Sequence variation at the interface of a helical minibinder against an N-acetyltransferase domain

The target is an N-acetyltransferase domain-containing protein from Secundilactobacillus; the chain used may be one domain of it. Enzymes of this family typically transfer an acetyl group from acetyl-coenzyme A to a substrate. Every structure and every binding outcome described here is computed, and none has been measured.

Target sequence: MAPDLKKSVKNWYIQMSEEVTARGVESADAAALVELLNKLQSETETITIDEQIPMLSVQEESDQLELINQSPLDQVIVADFDGSLIGVVSLQCTDSKKAEAELGVGVLKEFWNQGLGSMLVDEAIYWAQTTSKLRKLWLTVIAENAAAIHIYKRAGFEILKAEKMQLPDGEKKNTIMMNLSVKKEF

The binder is a 69-residue helical minibinder.

Starting design: MSEMTERDEDLTPEERELIAILREEESELVIRIMLARFGGSPKQAPKLERELRFVMEAMEEIYEAARRR

A model of the two together, with the target as the first chain:
Amino acid sequence: MAPDLKKSVKNWYIQMSEEVTARGVESADAAALVELLNKLQSETETITIDEQIPMLSVQEESDQLELINQSPLDQVIVADFDGSLIGVVSLQCTDSKKAEAELGVGVLKEFWNQGLGSMLVDEAIYWAQTTSKLRKLWLTVIAENAAAIHIYKRAGFEILKAEKMQLPDGEKKNTIMMNLSVKKEF
Amino acid sequence: MSEMTERDEDLTPEERELIAILREEESELVIRIMLARFGGSPKQAPKLERELRFVMEAMEEIYEAARRR
Repeated sequence: MAPDLKKSVKNWYIQMSEEVTARGVESADAAALVELLNKLQSETETITIDEQIPMLSVQEESDQLELINQSPLDQVIVADFDGSLIGVVSLQCTDSKKAEAELGVGVLKEFWNQGLGSMLVDEAIYWAQTTSKLRKLWLTVIAENAAAIHIYKRAGFEILKAEKMQLPDGEKKNTIMMNLSVKKEF
Repeated sequence: MSEMTERDEDLTPEERELIAILREEESELVIRIMLARFGGSPKQAPKLERELRFVMEAMEEIYEAARRR
């Protein structure tokens, strides 16, 4: 029966939406954010962080998050699932004179394919358009990552160029640079 | 306490101020590197890692110079 199928699909989607909040990171999130980033690192194949990179104290992490929250060119937005952080999107200024930032997004593997990556990207763009002083967002993505490219194109990113990039292992991968203007042209 | 917790005691006031500035830069770089590795371009993480290495080496040179006095 059509009501049962539509209700099943909507209930699943609505249930996920009602339990997941996208919100700006707060200084109190410092420990939880580091835990999320460490878990994201353990889930990817590209993890070789130099062991000489220092561990920050909770206070140092909190202080840096406070500075990010005060920046008109930087932002971190987290997906909060019932008090647990399960995803993150960041905008990190790469050119303050041009007001440009790089977008990055990560979602815990357990929560993939539920629209969270798309939700986080949309929230970052909304902040960039309404609150930030940013004019342009950009990103680089591995060309084989069709799912991510689909998310970025749906959000309005356009392909700027393609290039081969050598990874630290010496492996070459095709990459695509994409960008999005977030302010109206004057 | 241990000598590691008291490394700053041998520094001049000017050296302590410089160390404080470098530690703030270190903290910023660590957070940015962590974020860049999971959601950013692979180009930015290596650049930030080189900057972090420079900052950490600069701090160590200051402490080493103070220790030699």

In the modelled complex, the binder's second helix supplies most of the interface. Its Met34, Leu35 and Phe38 meet the target helix residues Val34, Leu37 and Leu40, and Leu35 also reaches the strand residues Val76, Ser90 and Gln92. Ser27, Val30 and Ile31 lie along the target's Ile53, Pro54, Leu56 and Gln64. Arg32 forms a salt bridge with target Asp74 and hydrogen bonds to target Gln92 through both backbone and side chain. In the following loop, Pro42 and Lys43 touch target Met165, and Lys43 pairs with target Glu163. The third helix adds Gln44, beside target Glu102 and Trp138, with Leu52 and Met56 near Ile53 and Pro54.

1. With Arg32 to Gln and Met56 to Gln, both on binder helices, predicted binding weakens greatly. Arg32 had held target Asp74 and Gln92, while Met56 rested on target Pro54; the variant no longer yields a dependable placement on the target. A likely contributor is the loss of positive charge opposite Asp74, although the two mutations are not separated. The starting design remains the incumbent.

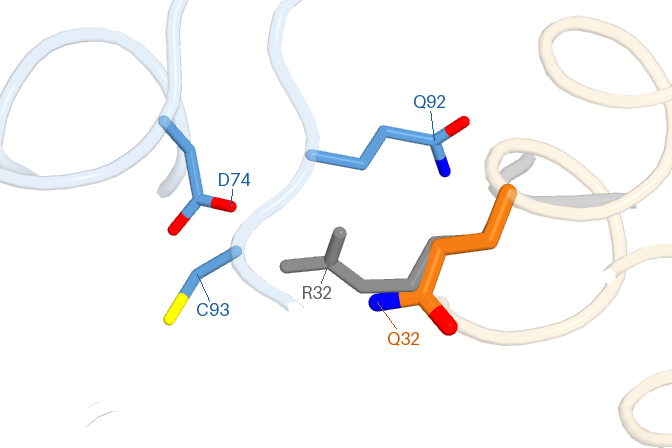
Arg32 to Gln in close-up, with the old side chain gray, the new one orange and target residues Asp74, Gln92 and Cys93 blue. Throughout, dashed lines are the polar contacts of just the one model drawn; a bond that most other predictions lack is treated as absent in the text.

2. Once Glu28 to Tyr and Arg32 to Val are introduced, the binder is predicted to hold the target far more loosely. Glu28 had only a marginal contact with target Gln64, whereas Arg32 bonded to Asp74 and Gln92. No trustworthy interface remains to compare. Valine is uncharged and cannot replace the salt bridge to Asp74, which may explain part of the loss. The incumbent is unchanged.

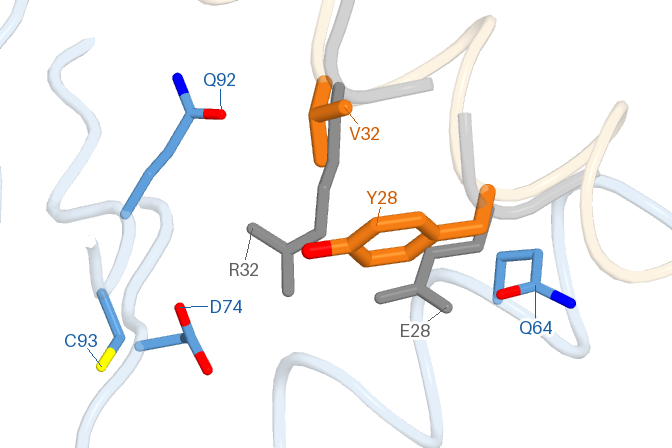
Arg32 to Val and Glu28 to Tyr, shown with target residues Gln64, Asp74, Gln92 and Cys93.

3. Owing to Glu28 to Ile and Phe38 to Glu, the modelled complex weakens severely. Phe38, near the end of the second helix, had lain against target Leu37 and Leu40; Glu28 sat at the edge, near Gln64. The new side chains have no reliably predicted contacts. A charged glutamate probably suits the nonpolar surroundings of Phe38 poorly. Neither mutation is kept.

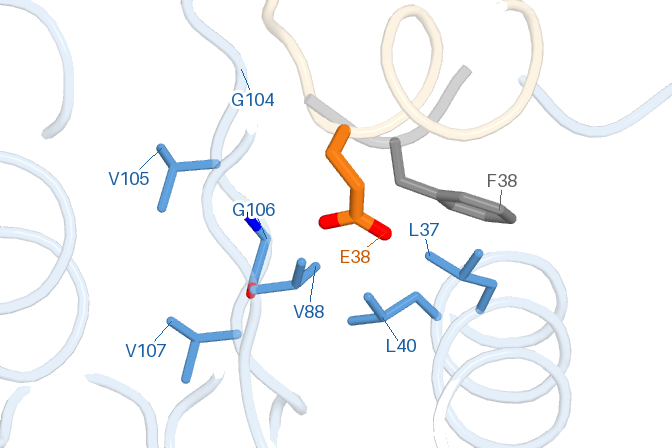
Phe38 to Glu, laid onto the earlier design's pose, near target residues Leu37, Leu40, Val88, Gly104 and Val105.

4. Per the model, Gln44 to Ile and Leu52 to Val, both on the third helix, probably impair recognition of the target severely. Gln44 had touched target Glu102 and Trp138, and Leu52 had touched Ile53. The binding arrangement is no longer predicted with any certainty. Isoleucine may be less suitable than polar glutamine beside charged Glu102, but the contribution of Leu52 to Val is unresolved. The incumbent stands.

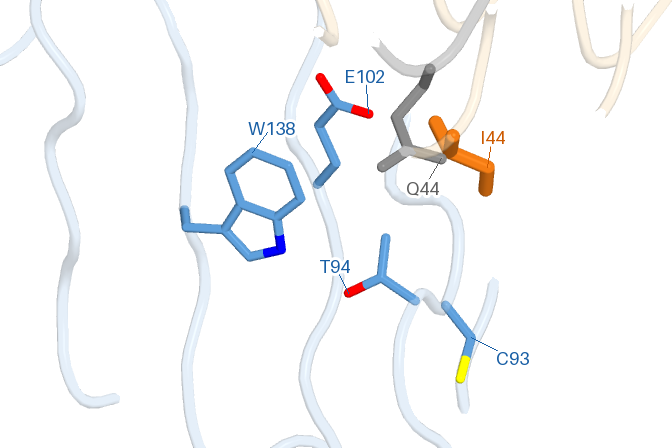
Gln44 to Ile, with target residues Cys93, Thr94, Glu102 and Trp138.

5. Leu35 to Met with Lys43 to Met: a much worse binder, by prediction. Leu35 had filled a site formed by target Leu37, Val76, Ser90 and Gln92, and Lys43 had paired with Glu163 while touching Met165. The model cannot settle on a pose for the variant. Because methionine is also nonpolar, the old contacts alone do not explain so large a loss. Both mutations are dropped.

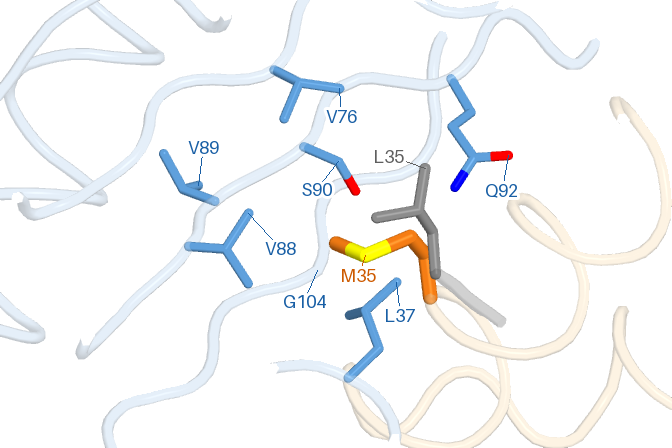
Leu35 to Met, with target residues Leu37, Val76, Val88, Ser90 and Gln92 among those drawn.

6. Carrying Ser27 to Val and Leu35 to His, the binder is predicted to bind far worse than the incumbent. Ser27 had touched target Leu56 and Gln64; Leu35 had met Leu37, Val76, Ser90 and Gln92. Neither replacement has a contact that can be relied upon. Polar histidine is probably a poor substitute for leucine near Leu37 and Val76, though the pair is tested only together. The incumbent persists.

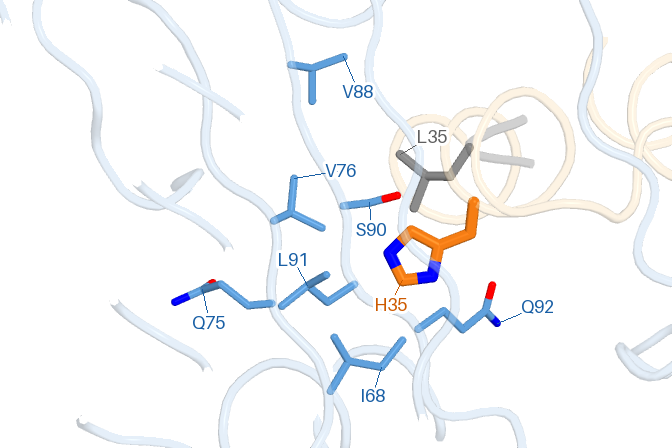
Leu35 to His, with target residues Ile68, Val76, Val88, Ser90 and Gln92 among those drawn.

7. With Glu28 to Trp and Met34 to Leu, predicted binding weakens greatly. Met34 had covered target Val34 and Leu37, while Glu28 scarcely met Gln64. The variant's position on the target is left uncertain. Leucine preserves the nonpolar character of Met34, so the contacts do not show which mutation is responsible, or why. The starting design is still carried forward.

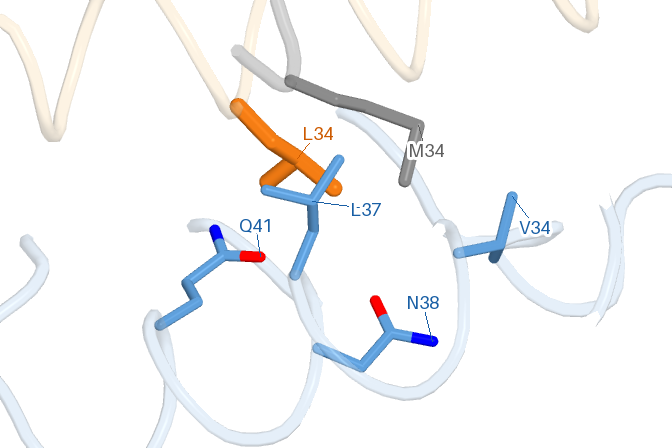
Met34 to Leu, with target residues Val34, Leu37, Asn38 and Gln41.

8. Once Arg32 to Glu and Leu35 to Lys are introduced, the binder is predicted to bind the target much more loosely. These positions had supplied the salt bridge to target Asp74 and the nonpolar contact with Leu37 and Val76. No credible set of new contacts emerges. Glutamate would place negative charge near negative Asp74, a plausible source of repulsion. The incumbent does not change.

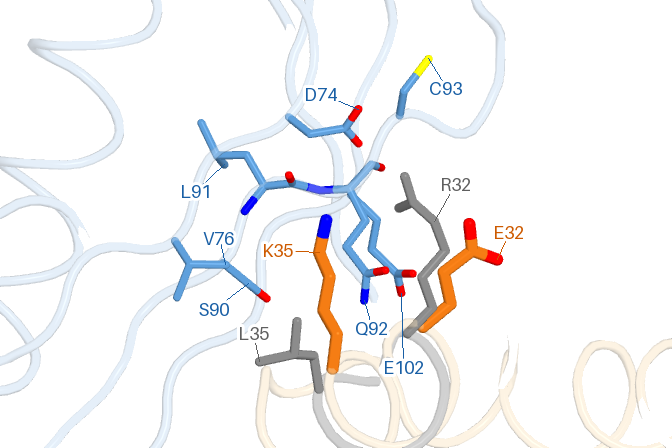
Leu35 to Lys and Arg32 to Glu, laid onto the earlier design's pose, with target residues including Asp74, Val76, Ser90 and Gln92.

9. Owing to Phe38 to Leu and Lys43 to Leu, the complex is predicted to strengthen. Residue 38 keeps target Leu37 but exchanges Leu40 for Val88, Gly104 and Val105. Residue 43 gives up its salt bridge with Glu163 and retains Met165. Leucine at 38 is smaller than phenylalanine yet still nonpolar, which may suit this surface. The individual contributions are unknown. Both mutations are carried forward in a new incumbent.

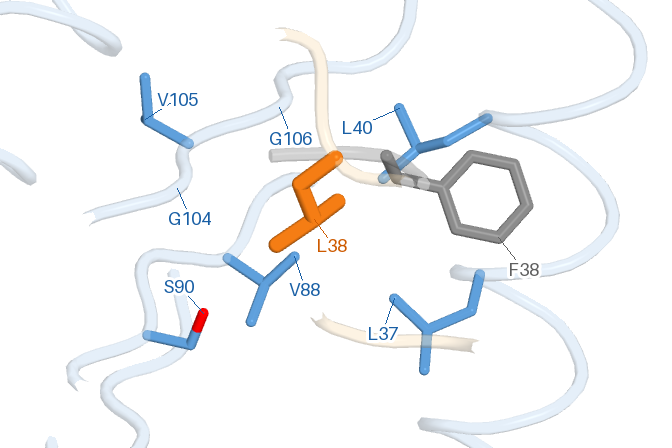
Phe38 to Leu, with target residues Leu37, Leu40, Val88, Gly104 and Val105 among those drawn.

10. Per the model, Arg32 to Glu and Arg37 to Lys probably impair recognition of the target severely. In the incumbent, Arg32 still bridges to target Asp74 and bonds to Gln92, while Arg37 touches Gln41 and Ile53. The variant has no well-defined interface. Charge reversal at 32 is the likelier problem, since lysine at 37 remains positive, but this is an inference. The incumbent from variant 9 is retained.

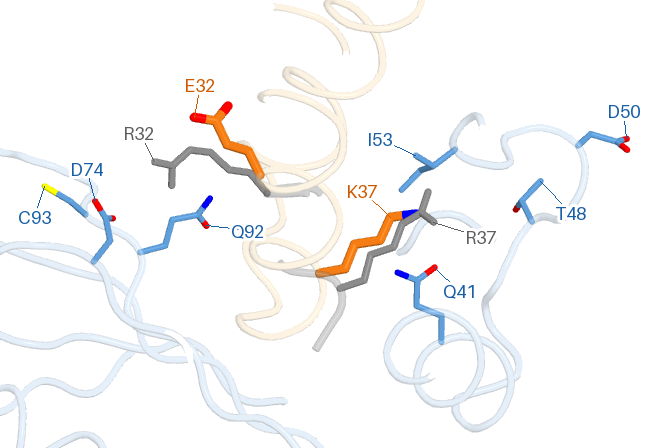
Arg37 to Lys and Arg32 to Glu, with target residues including Gln41, Ile53, Asp74 and Gln92.

11. Ser27 to Ala with Leu38 to Val: a better binder, by prediction. Ala27 keeps the contacts with target Leu56 and Gln64. Val38 holds Leu37 and regains Leu40, but loses Val88, Gly104 and Val105. Elsewhere, binder Gln44 gains Thr94, and Glu49 comes near like-charged Glu51. Both new side chains are small and nonpolar, which may suit their sites. The pair joins the incumbent.

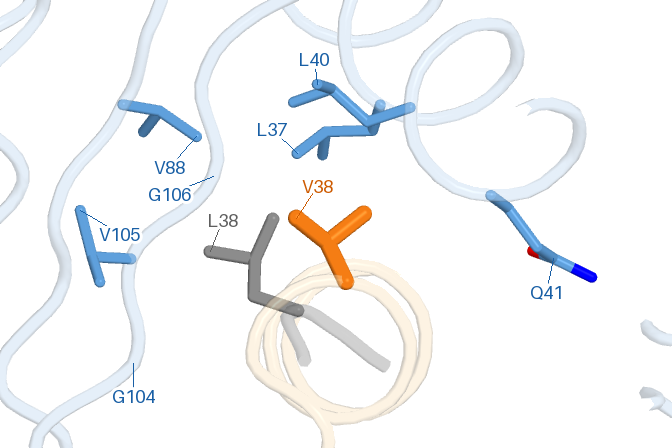
Leu38 to Val, with target residues Leu37, Leu40, Val88, Gly104 and Val105 among those drawn.

12. Carrying Glu26 to Arg and Pro42 to Gln, the binder is predicted to bind better than the incumbent. Arg26 still touches target Pro54 and adds a salt bridge with Glu60. Gln42 exchanges Met165 for Ile142 and Thr175, keeps Thr140, and gains a hydrogen bond from its own backbone to Thr140. The charge reversal at 26 plausibly helps, but the two effects are not isolated. Both mutations enter the new incumbent.

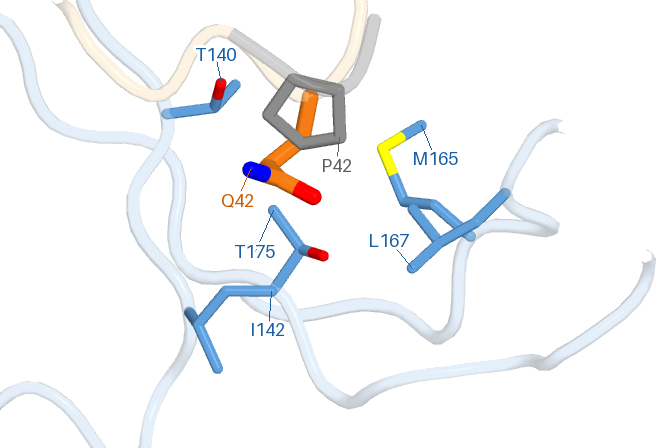
Pro42 to Gln, with target residues Thr140, Ile142, Met165, Leu167 and Thr175.

13. With Leu43 to Val and Arg50 to Met, predicted binding holds about steady. Val43 keeps target Met165 but loses Trp138 and Thr140, and binder Gln44 loses Glu102. Position 50 has no lasting target contact before or after. Valine is smaller than leucine, which may account for its narrower reach, yet the reduced contacts bring no clear penalty. The incumbent is left as it was.

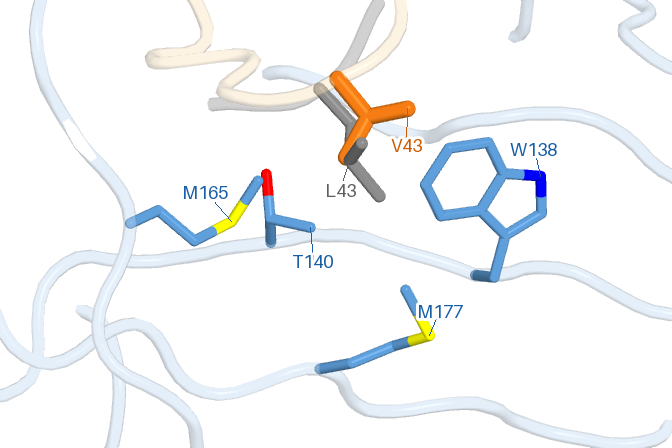
Leu43 to Val, with target residues Trp138, Thr140, Met165 and Met177.

14. Once Glu28 to Gly and Ile31 to Leu are introduced, the binder is predicted to hold the target much as before. Gly28 stays marginal to target Gln64. Leu31 exchanges firm contacts with Leu56 and Gln64 for slight ones spread over several residues, including Leu37 and Ile68. Binder Glu24 gains a backbone hydrogen bond to Gln64, while Met34 loses Val34. These changes may offset one another. The incumbent continues without them.

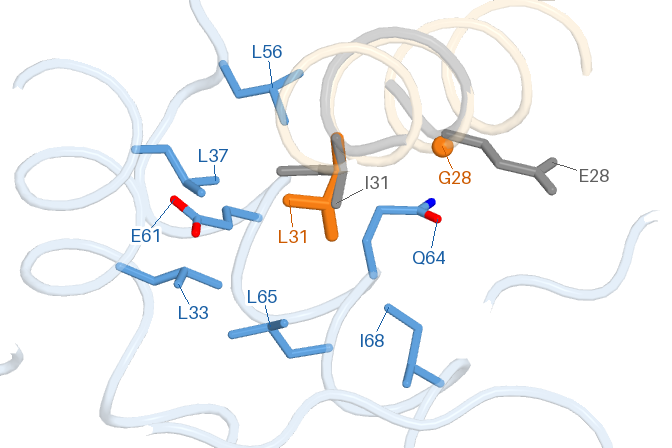
Ile31 to Leu and Glu28 to Gly, with target residues including Leu37, Leu56, Gln64 and Ile68.

15. Owing to Arg37 to Glu and Gln42 to Pro, the predicted complex stays about as strong as before. Glu37 leaves target Gln41 and Ile53 and hydrogen-bonds to Thr48 and the backbone of Ile49. Pro42, restoring the starting residue, loses the backbone bond to Thr140 but touches Thr48, Thr140 and Met165. New contacts may compensate for lost ones. Neither mutation is adopted.

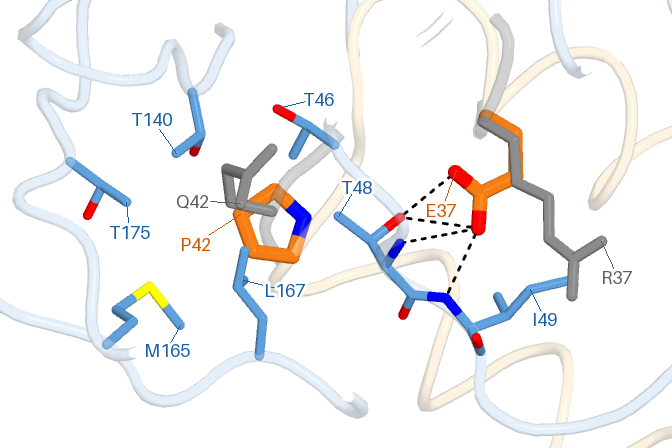
Gln42 to Pro and Arg37 to Glu, with target residues including Thr48, Ile49, Thr140, Met165 and Thr175.

The best design overall is therefore the incumbent set by variant 12. It carries Glu26 to Arg, Ser27 to Ala, Phe38 to Val, Pro42 to Gln and Lys43 to Leu, and is predicted to bind far better than the starting design.

Final design: MSEMTERDEDLTPEERELIAILREERAELVIRIMLARVGGSQLQAPKLERELRFVMEAMEEIYEAARRR

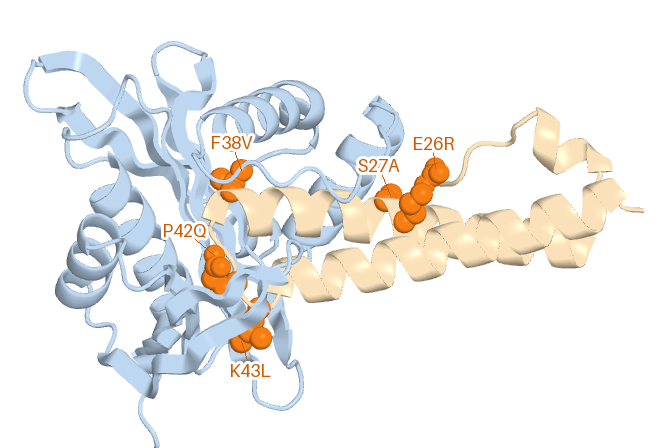
The whole final complex, with the target pale blue, the binder pale orange and the side chains that differ from the start as orange spheres.

For this target, the predictions favor a second helix that combines a nonpolar face with one well-placed positive charge. Arginine at 32 is the clearest case: glutamine, valine and glutamate there all accompany large predicted losses, consistent with a need to pair with target Asp74, though each was tested alongside another mutation. Leucine at 35 is similarly favored over methionine, histidine and lysine, with the same reservation. Position 38 favors a modest nonpolar side chain, leucine or valine, and glutamate is best avoided. A small alanine at 27 appears in an improved pair, whereas valine there appears in a failed one.

At the edges, arginine at 26 can pair with target Glu60, and glutamine at 42 can reach Thr140, but their separate values are unknown; proline at 42 is also tolerated when glutamate occupies 37. Position 43 accepts leucine or valine, so its original salt bridge seems dispensable. Glutamine at 44 and methionine at 34 are sensibly kept, although the evidence for each is one paired variant. At 28, glycine is tolerated, while the larger tyrosine, isoleucine and tryptophan occur only in failed pairs and remain doubtful choices.